# Shaping an antibody interface against ribosomal protein YlxQ

The starting design was an antibody Fv directed against ribosomal protein YlxQ from Eubacteriales. Its structures and binding outcomes, like those of every variant, were predictions with no affinity measurements behind them.

Target sequence: MVDSKISNLLGLAMRAGNIVSGEETCKKELKKSLYLVIVAEDASNNTKKVFSDKCSYYNVPLKFMGTKDALGHCIGKTSRATIGIKDKKLATVLLNCMNHIDICP

Starting design: VH: EVQLVQSGAEVKKPGESLKISCKGSGYIFTNYNISWVRQMPGKGLEWMGFINLSNGYINYAPSFQGQVTISADKSISTAYLQWSSLKASDTAMYYCARRDIWARESGLDSWGQGTLVTVSS VL: DIQMTQSPSSLSASVGDRVTITCRASQSIDDRLAWYQQKPGKAPKLLIYAASTLQSGVPSRFSGSGSGTDFTLTISSLQPEDFATYYCQQNLQAPGTFGQGTKVEIK

Here is the predicted structure of the unmutated complex.
């Protein structure tokens, strides 16, 4: 599932207007607007491949975490395979938490 | 201390193969992309391609696609640039440089010392 | 591919001068621009990333500005060690193209 600190940060990011979700929206936004993409671990192999390739192409950090249902729940939505983070500072904090670095709030 | 140490200068003849190396130390190797940059004598910098060491994704600039092979061995923190058949026009300085995978806005913050490749008959 | 055009290709300046180098992208790259310094026989060194963020250990006389397509590197008071060639690079997307370089020479 998703760690409670990460879930809270995602909820805060959503309320701040700093989350996009859905595969087409994330693909559109990742060229310029996204500082982190999170893909559900139970997303299709095609989805994982597409985002791995695009995030590497556009220099966007990519993490695989949680299930589609868990990611949707963190942001107050139904099942979501992908979410994108639009704010650099929030993306940095989330990445520190996912990488278990001491500056995770 | 962060270091990227490249293999030594090479003198080759056209048609020979070559594989040059770039060894990283003092940091977590898989947190970075390794880019290769060519500088022909008296010329500017040319981005050749990179390998994402977290997921293995490789991208080449169009003019280098099919001309070189980029690879890595994560167990020894080493990236490689390889030609199957060198041309005289491959004579250049070749740099490796790293970029933080986890910071979208990052630049090439550490560079190897360069490997001079000379190809002449 | 995104083309990066630097201006001027070379310039002559004296110690203490303010030096300005420009870089133009063929399409918007937002702030995804880096500046590098290269001295003869040496590897390039990162000066600025994200258009305006100074790399750790780089003197504060270096500054960057711009967003979108037009970017500027400024050296507020040129020092003897600043005579070098300067390159911009976009890192919005692959290929991470460089500008052709600007050589800064002693007058």
């Amino acid at each position: 599932m998703v760690d409670s600190k990460i879930s809270n940060l995602l909820g805060l990011a959503m309320r701040a207007g700093n989350i996009v979700s859905g595969e087409e929206t994330c693909k559109k936004e990742l060229k310029k607007s996204l500082y982190l993409v999170i893909v559900a671990e139970d997303a299709s192999n095609n989805t994982k491949k597409v985002f791995s390739d695009k995030c590497s192409y556009y220099n966007v950090p990519l993490k695989f975490m949680g299930t589609k249902d868990a990611l949707g729940h963190c942001i107050g939505k139904t099942s979501r395979a992908t979410i994108g983070i639009k704010d650099k500072k929030l993306a940095t904090v989330l990445l520190n938490c996912m990488n278990h670095i001491d500056i995770c709030p | 201390e962060v270091q990227l140490v490249q293999s030594g200068a090479e003198v080759k003849k056209p048609g020979e193969s070559l594989k040059i190396s770039c060894k990283g130390s003092g940091y977590i190797f898989t947190n970075y992309n390794i880019s290769w940059v060519r500088q022909m004598p008296g010329k500017g910098l040319e981005w050749m391609g990179f390998i994402n060491l977290s997921n293995g994704y490789i991208n080449y600039a169009p003019s280098f696609q099919g001309q070189v092979t980029i690879s890595a061995d994560k167990s020894i923190s080493t990236a490689y640039l390889q030609w199957s058949s060198l041309k005289a026009s491959d004579t250049a300085m070749y740099y490796c440089a790293r970029r933080d995978i986890w910071a979208r806005e990052s630049g090439l913050d550490s560079w190897g010392q360069g490997t001079l490749v000379t190809v002449s008959s | 591919d995104i083309q990066m055009t630097q201006s001027p290709s070379s310039l002559s300046a004296s110690v203490g001068d303010r030096v300005t180098i420009t870089c133009r992208a063929s399409q918007s790259i937002d702030d995804r621009l880096a500046w590098y310094q290269q001295k003869p026989g040496k590897a390039p060194k990162l000066l600025i990333y994200a258009a305006s963020t100074l790399q750790s250990g780089v003197p504060s006389r270096f500054s960057g500005s711009g967003s979108g397509t037009d970017f500027t590197l400024t050296i507020s008071s040129l020092q003897p060690e600043d005579f070098a060639t300067y390159y911009c690079q976009q890192n919005l997307q692959a290929p991470g193209t460089f500008g052709q370089g600007t050589k800064v020479e002693i007058k």

Numbering runs sequentially along each chain. Binder residues are labelled heavy or light.

The Fv sat across two helical stretches of the target and their adjoining loops. In CDR-H2, heavy N52 and N55 hydrogen-bonded to target S56, while heavy Y57 lay against target D53 and S56. In CDR-H3, heavy W102 rested on target P61, K63 and L95, and heavy R104 bonded to the backbone of target L30, K31, L34 and Y58. The light chain met target K32 through CDR-L1, and target K31 and residues 57 to 59 through CDR-L3.

Each variant was built on, and compared with, the best design so far, called the parent sequence.

## CDR-H2 and the light-chain loops

The first variant changed heavy Y to R at position 57, and the predicted effect was strongly negative. The tyrosine had covered target D53 and S56, whereas the arginine variant could not be placed reliably. A positive charge might seem suited to a nearby aspartate, but a flexible arginine was probably a poor substitute for a flat ring against this helix. The parent sequence was retained.

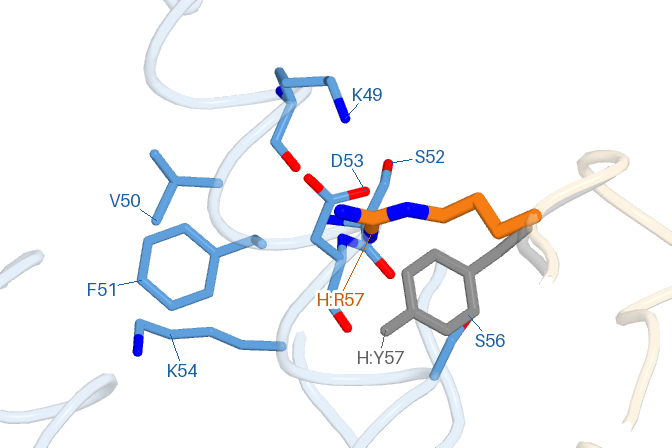
Heavy Y to R at position 57, overlaid on the earlier pose near target D53 and S56, with the old side chain gray, the new one orange and target residues blue. The close-ups each come from a single predicted structure, whose polar contacts are dashed; some don't hold up in repeat predictions, and the text doesn't count them.

The next variant combined heavy N to S at position 59, light S to L at position 28 and light D to N at position 30. Computed binding stayed about level, and the edits were set aside. Heavy N59 had only brushed target Y57, and serine made no lasting contact. Light S28 had hydrogen-bonded to target K32 and light D30 had leaned on it, but their replacements merely grazed it. These polar contacts with the lysine apparently contributed little.

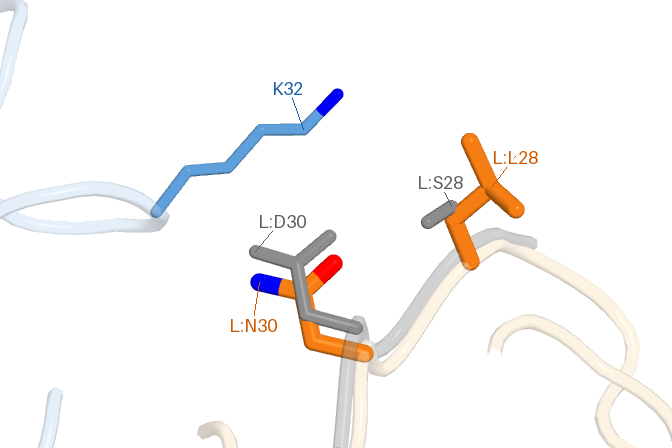
Light S to L at position 28 and D to N at position 30, beside target K32.

Changing light A to W at position 94 brought a large predicted loss and was rejected. Alanine had sat against target Y57, forming a backbone-to-backbone hydrogen bond and another bond from its own backbone. Tryptophan kept the contact and the first bond but lost the second. With the main chains so close, there was probably little room for an indole ring.

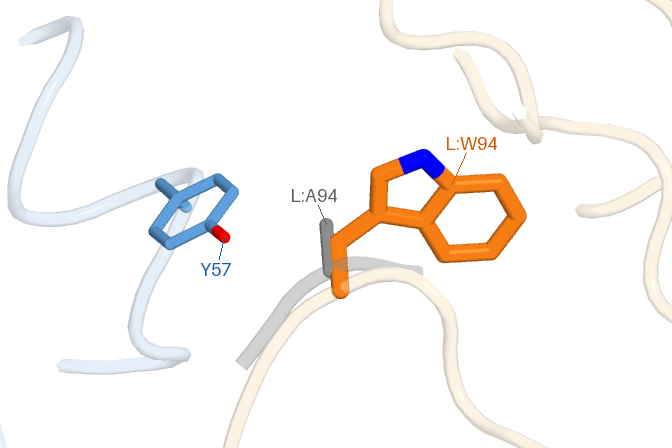
Light A to W at position 94, next to target Y57.

Heavy Y to I at position 57 was then paired with heavy I to V at position 101 and light D to N at position 30. The modelled interaction became much weaker, so none was kept. No dependable pose emerged. The edits removed the ring over target D53 and S56, shortened a side chain that skimmed target P61, and neutralized a charge beside target K32. Loss of the tyrosine was a plausible cause, but was not isolated.

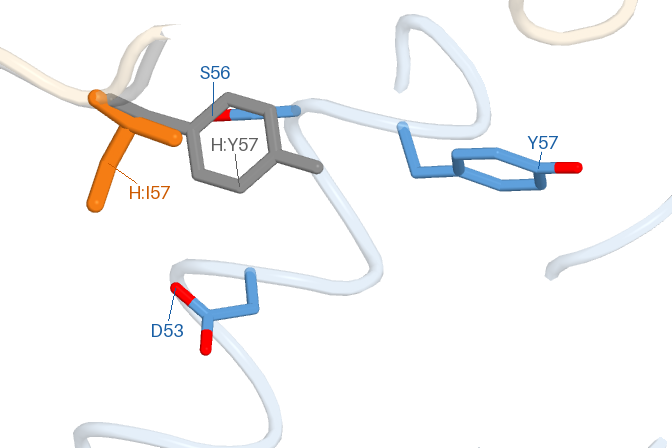
Heavy Y to I at position 57, superimposed on the earlier pose with target D53, S56 and Y57.

Light S to V at position 28, made alone, had a neutral predicted effect and was not adopted. Valine has no hydroxyl, so the hydrogen bond to target K32 gave way to a faint contact, and light D30 also came off that lysine. A bond to a mobile surface lysine competes with water, which may explain why it was dispensable.

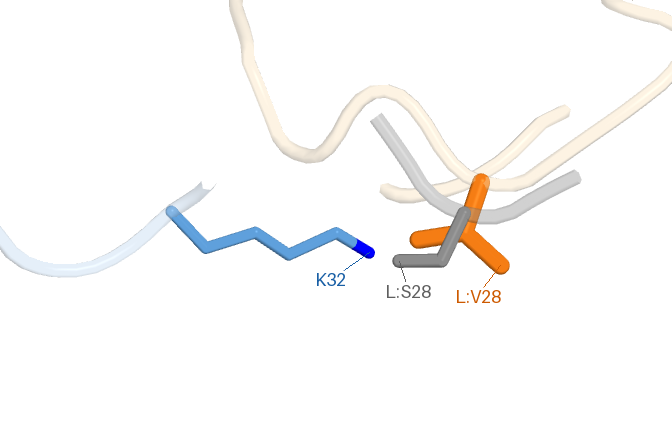
Light S to V at position 28, near target K32.

## CDR-H3 and the neighbouring light-chain residues

One variant carried heavy W to I at position 102, heavy R to H at position 104 and light A to V at position 94. It was expected to be a far weaker binder and was discarded. Its placement was uncertain, leaving no new contacts to interpret. Isoleucine offered less surface for target P61, K63 and L95, histidine lacked arginine's reach toward the target backbone, and valine added bulk beside target Y57. Any of these could have contributed.

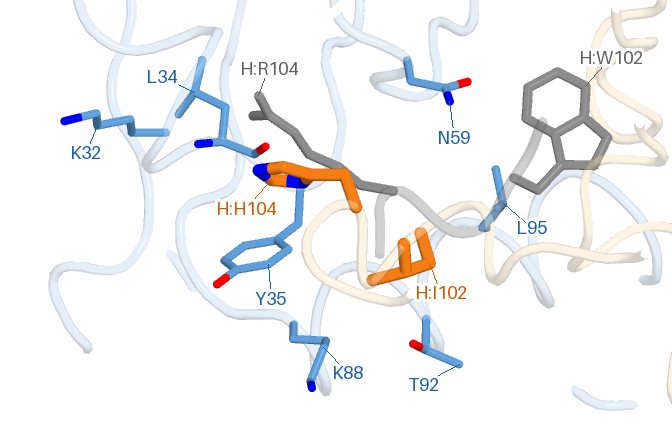
Heavy W to I at position 102 and R to H at position 104, among target residues including L34, Y35, N59 and L95.

Light D to L at position 30, together with light L to S at position 92, gave a predicted gain, and this variant became the parent sequence. The new leucine lay against target K32, as aspartate had, and may have suited the hydrocarbon stem of the lysine. The old leucine at 92 had pressed on target K31, whereas serine only skimmed target K31, Y58 and N59. Light R32 gained a hydrogen bond to the backbone of target K31, while light S28 lost its bond to target K32. Neither edit could be credited alone.

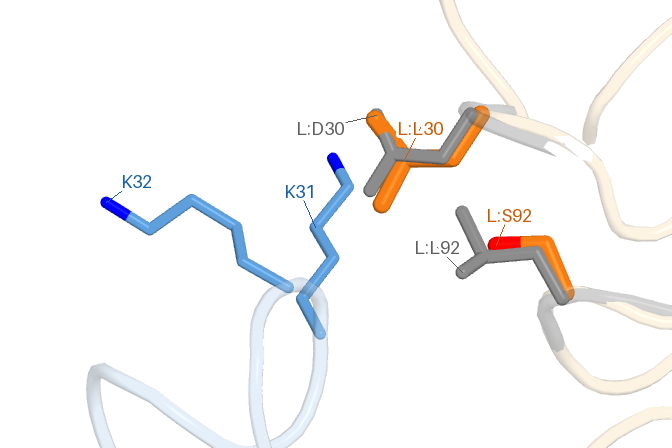
Light D to L at position 30 and L to S at position 92, with target K31 and K32.

Next came heavy A to N at position 103, light A to G at position 94 and light P to D at position 95. Computed binding went up, and all three were carried forward. Heavy A103 had scarcely reached target P61, but the asparagine bonded through its backbone to target N59. Glycine kept only the backbone-to-backbone bond with target Y57, and neither residue at light 95 touched the target steadily.

The surroundings shifted too. Heavy N33 and the backbone of heavy D100 gained bonds to target N59, and heavy N59 settled against target Y57. Heavy R99 and light N91 lost their bonds to target N59, and light Q27 lost one to target K31. The benefit may have come from the loops reseating around target N59.

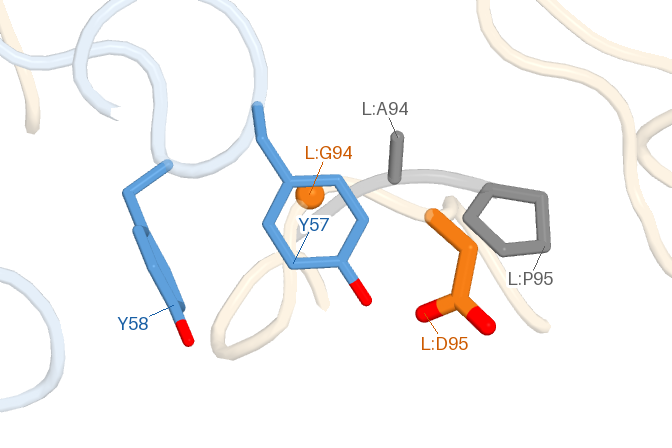
Light A to G at position 94 and P to D at position 95, near target Y57 and Y58.

Shortening heavy E to D at position 105 left the modelled interaction essentially unchanged, so glutamate stayed. Both acids formed a salt bridge with target K88. Aspartate gave up contact with target Y35, and heavy R104 lost its bond to the backbone of target K31. Either length seemed adequate with the charge pair intact.

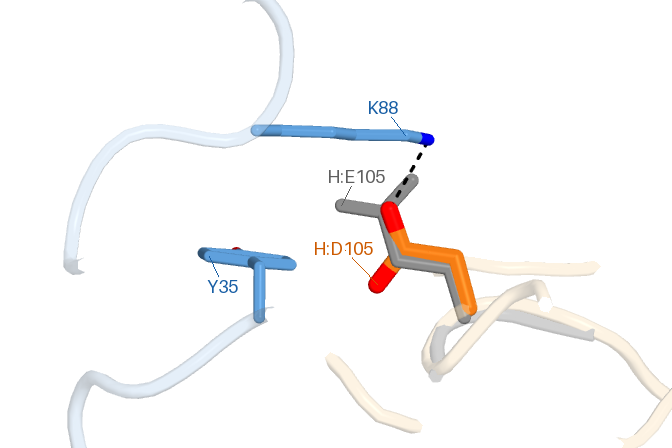
Heavy E to D at position 105, with target Y35 and K88.

For heavy R to D at position 104, the predicted effect was sharply negative, and the edit was dropped. Arginine had bonded to the backbone of target L30, K31 and L34 and touched target K31, N59 and V60. With aspartate, the model found no convincing pose. Backbone carbonyls near the end of a helix welcome hydrogen-bond donors and positive charge, and a short carboxylate supplies neither.

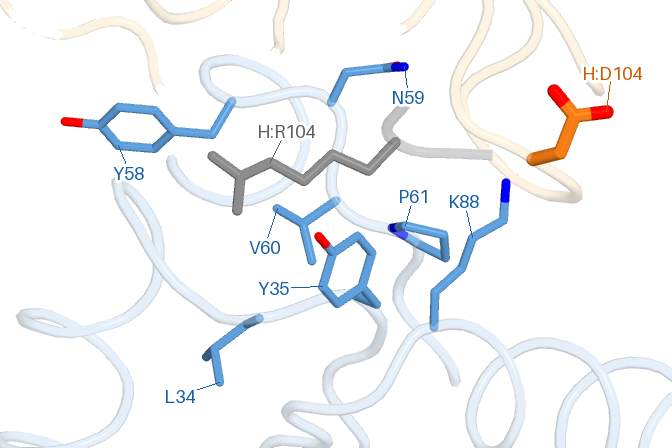
Heavy R to D at position 104, laid onto the earlier pose near target L34, Y35, N59 and V60.

## The faces around target Y57 and K32

Heavy N to A at position 55, heavy R to S at position 99 and light Q to V at position 27 together produced a large predicted loss and were not retained. The binding position became uncertain. Alanine could not reproduce the asparagine's hydrogen bond to target S56, and serine was much shorter than the arginine resting on target N59. Light Q27 had no stable contact by then, so the heavy-chain edits were the likelier causes.

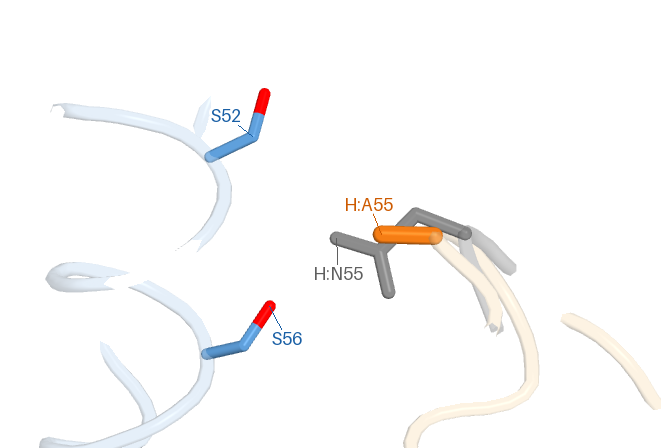
Heavy N to A at position 55, overlaid on the earlier pose beside target S52 and S56.

With heavy Y to F at position 57 and light G to D at position 94, computed binding fell steeply, and the parent sequence stood. No trustworthy pose was obtained. Phenylalanine preserved the ring that had covered target D53, S56 and Y57 but lacked the hydroxyl. Aspartate added bulk and charge where glycine had bonded closely to the backbone of target Y57. This pairing could not show whether phenylalanine alone was tolerable.

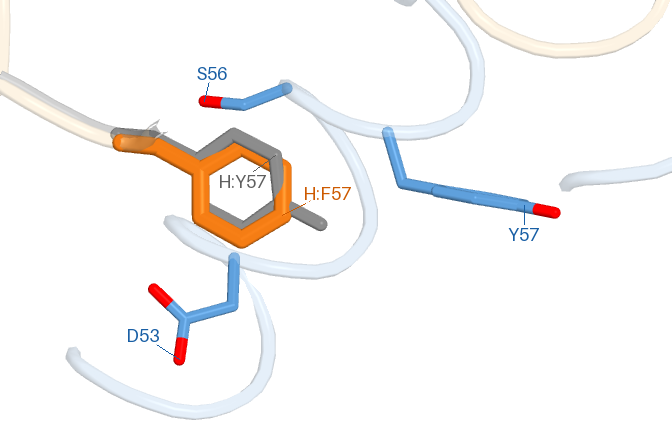
Heavy Y to F at position 57, superimposed on the earlier pose with target D53, S56 and Y57.

The variant with light Q to D at position 93 was expected to be a stronger binder and became the parent sequence. Both side chains lay against target Y57, and heavy S106 gained a hydrogen bond to target N59. Negative charge may have suited the nearby target K31, although no salt bridge appeared, and the local contacts did not explain the gain.

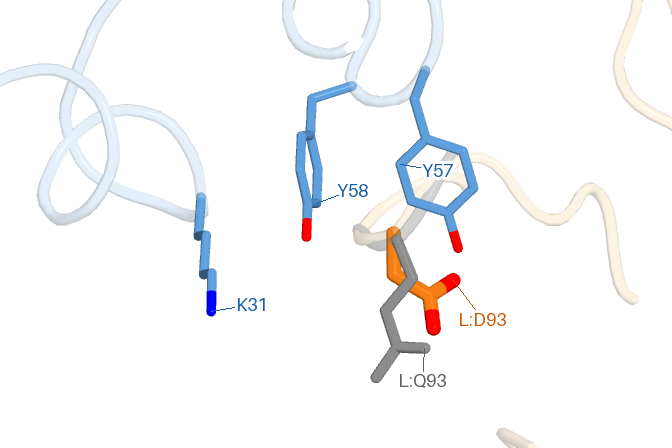
Light Q to D at position 93, with target K31, Y57 and Y58.

Combining heavy N to D at position 59 with light R to S at position 32 greatly weakened the modelled interaction, and both were abandoned. The variant had no well-defined pose. Heavy N59 had rested on target Y57, and light R32 had bonded to target Y35 and the backbone of target K32. Serine was probably too short to span those partners, though the new charge on the heavy chain could also have mattered.

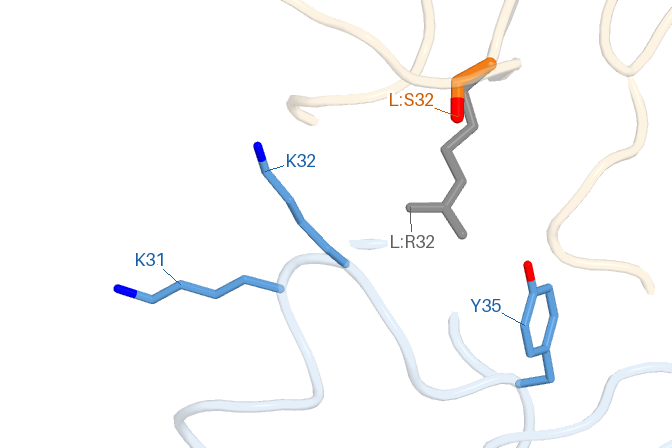
Light R to S at position 32, laid onto the earlier pose near target K31, K32 and Y35.

Another variant joined heavy Y to V at position 57, light S to R at position 28 and light D to I at position 93. The predicted effect was markedly negative, and it went no further. Valine touched target S52 and S56 but missed target D53 and Y57. Isoleucine met target Y57 and Y58, while light 28 remained out of steady contact.

Heavy F50, heavy R104 and light N91 picked up contacts, but heavy N33, D100 and N103 all lost their bonds to target N59. Disruption of that network may have outweighed the additions, although no single edit could be blamed.

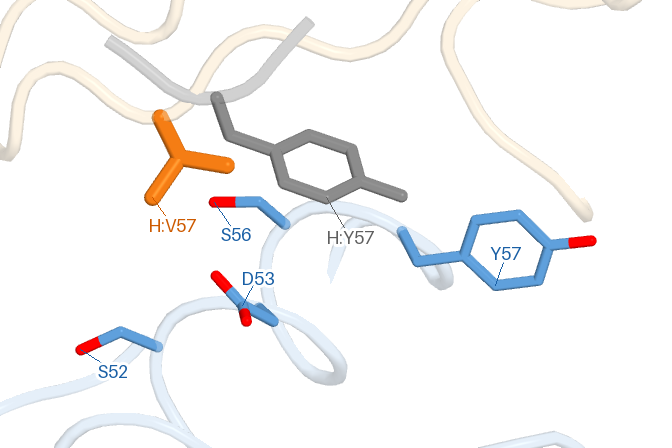
Heavy Y to V at position 57, against target S52, D53, S56 and Y57.

## CDR-H3 at the target N59 loop

Heavy R to N at position 104 caused a large predicted loss, so arginine remained. Its bonds to the backbone of target L30, K31 and L34 disappeared, and asparagine touched only target P61. Heavy D100 and N103 also lost their bonds to target N59, and heavy W102 left target L95. Asparagine can donate hydrogen bonds, so donors alone seemed insufficient without arginine's length and charge.

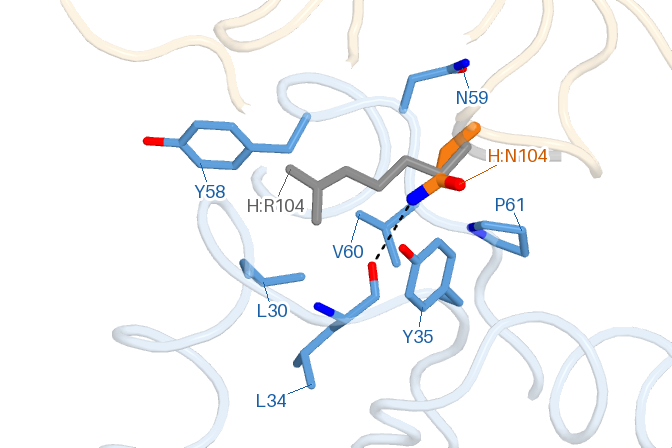
Heavy R to N at position 104, among target L30, L34, N59, V60 and P61.

After heavy I to T at position 101, computed binding went down substantially, and the edit was rejected. Isoleucine had only lightly touched target N59, V60 and P61. Threonine bonded through its backbone to target N59, as did heavy R104, while heavy R99 gained a bond to target N59 and heavy E105 one to target Y35. However, heavy N33 and D100 lost their bonds to target N59, and heavy W102 left target K63. Isoleucine may have supported the loop's shape, a role that new hydrogen bonds did not replace.

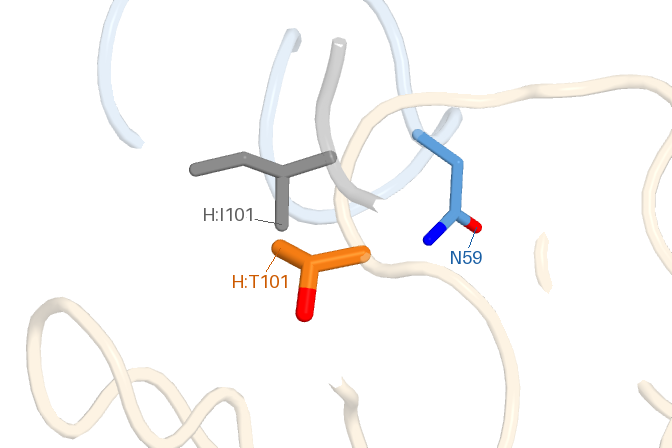
Heavy I to T at position 101, beside target N59.

## What YlxQ asks of a binder

The best design carried heavy N103 and light L30, S92, D93, G94 and D95. It had a confidently modelled interface and was predicted to bind far more strongly than the starting design.

Final design: VH: EVQLVQSGAEVKKPGESLKISCKGSGYIFTNYNISWVRQMPGKGLEWMGFINLSNGYINYAPSFQGQVTISADKSISTAYLQWSSLKASDTAMYYCARRDIWNRESGLDSWGQGTLVTVSS VL: DIQMTQSPSSLSASVGDRVTITCRASQSILDRLAWYQQKPGKAPKLLIYAASTLQSGVPSRFSGSGSGTDFTLTISSLQPEDFATYYCQQNSDGDGTFGQGTKVEIK

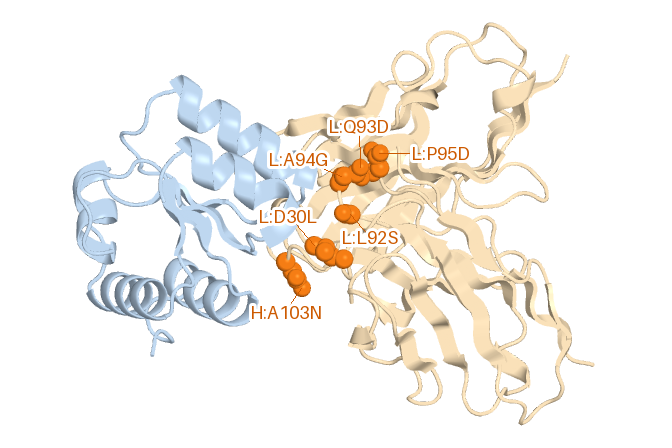
The whole final complex, with the target pale blue, the binder pale orange and side chains that differ from the start as orange spheres.

The predictions favored a long, positive hydrogen-bond donor at heavy 104 to reach the backbone of target L30, K31 and L34. They also favored tyrosine at heavy 57 over the target helix bearing D53, S56 and Y57, and isoleucine at heavy 101. Single edits supported each of these preferences, as they did aspartate over glutamine at light 93. Either acid at heavy 105 could pair with target K88.

Target N59 was the polar centre of the final model, bonded by heavy N33, D100, N103 and S106. Heavy W102 supplied a broad ring against target P61, L62, K63 and L95. Heavy N52 and N55 bonded to target S56, and light R32 bridged target K32 and Y35. Light L30 and S92 were favored as a pair beside the target lysines. The individual contributions of these residues were not isolated.

Light 28 tolerated substitution, whereas light 94 appeared to need a very small residue to approach the backbone of target Y57. The predictions argued against bulk there, against shortening or reversing the charge of heavy R104, against trading heavy Y57 for arginine, and against replacing heavy I101 with a smaller polar side chain.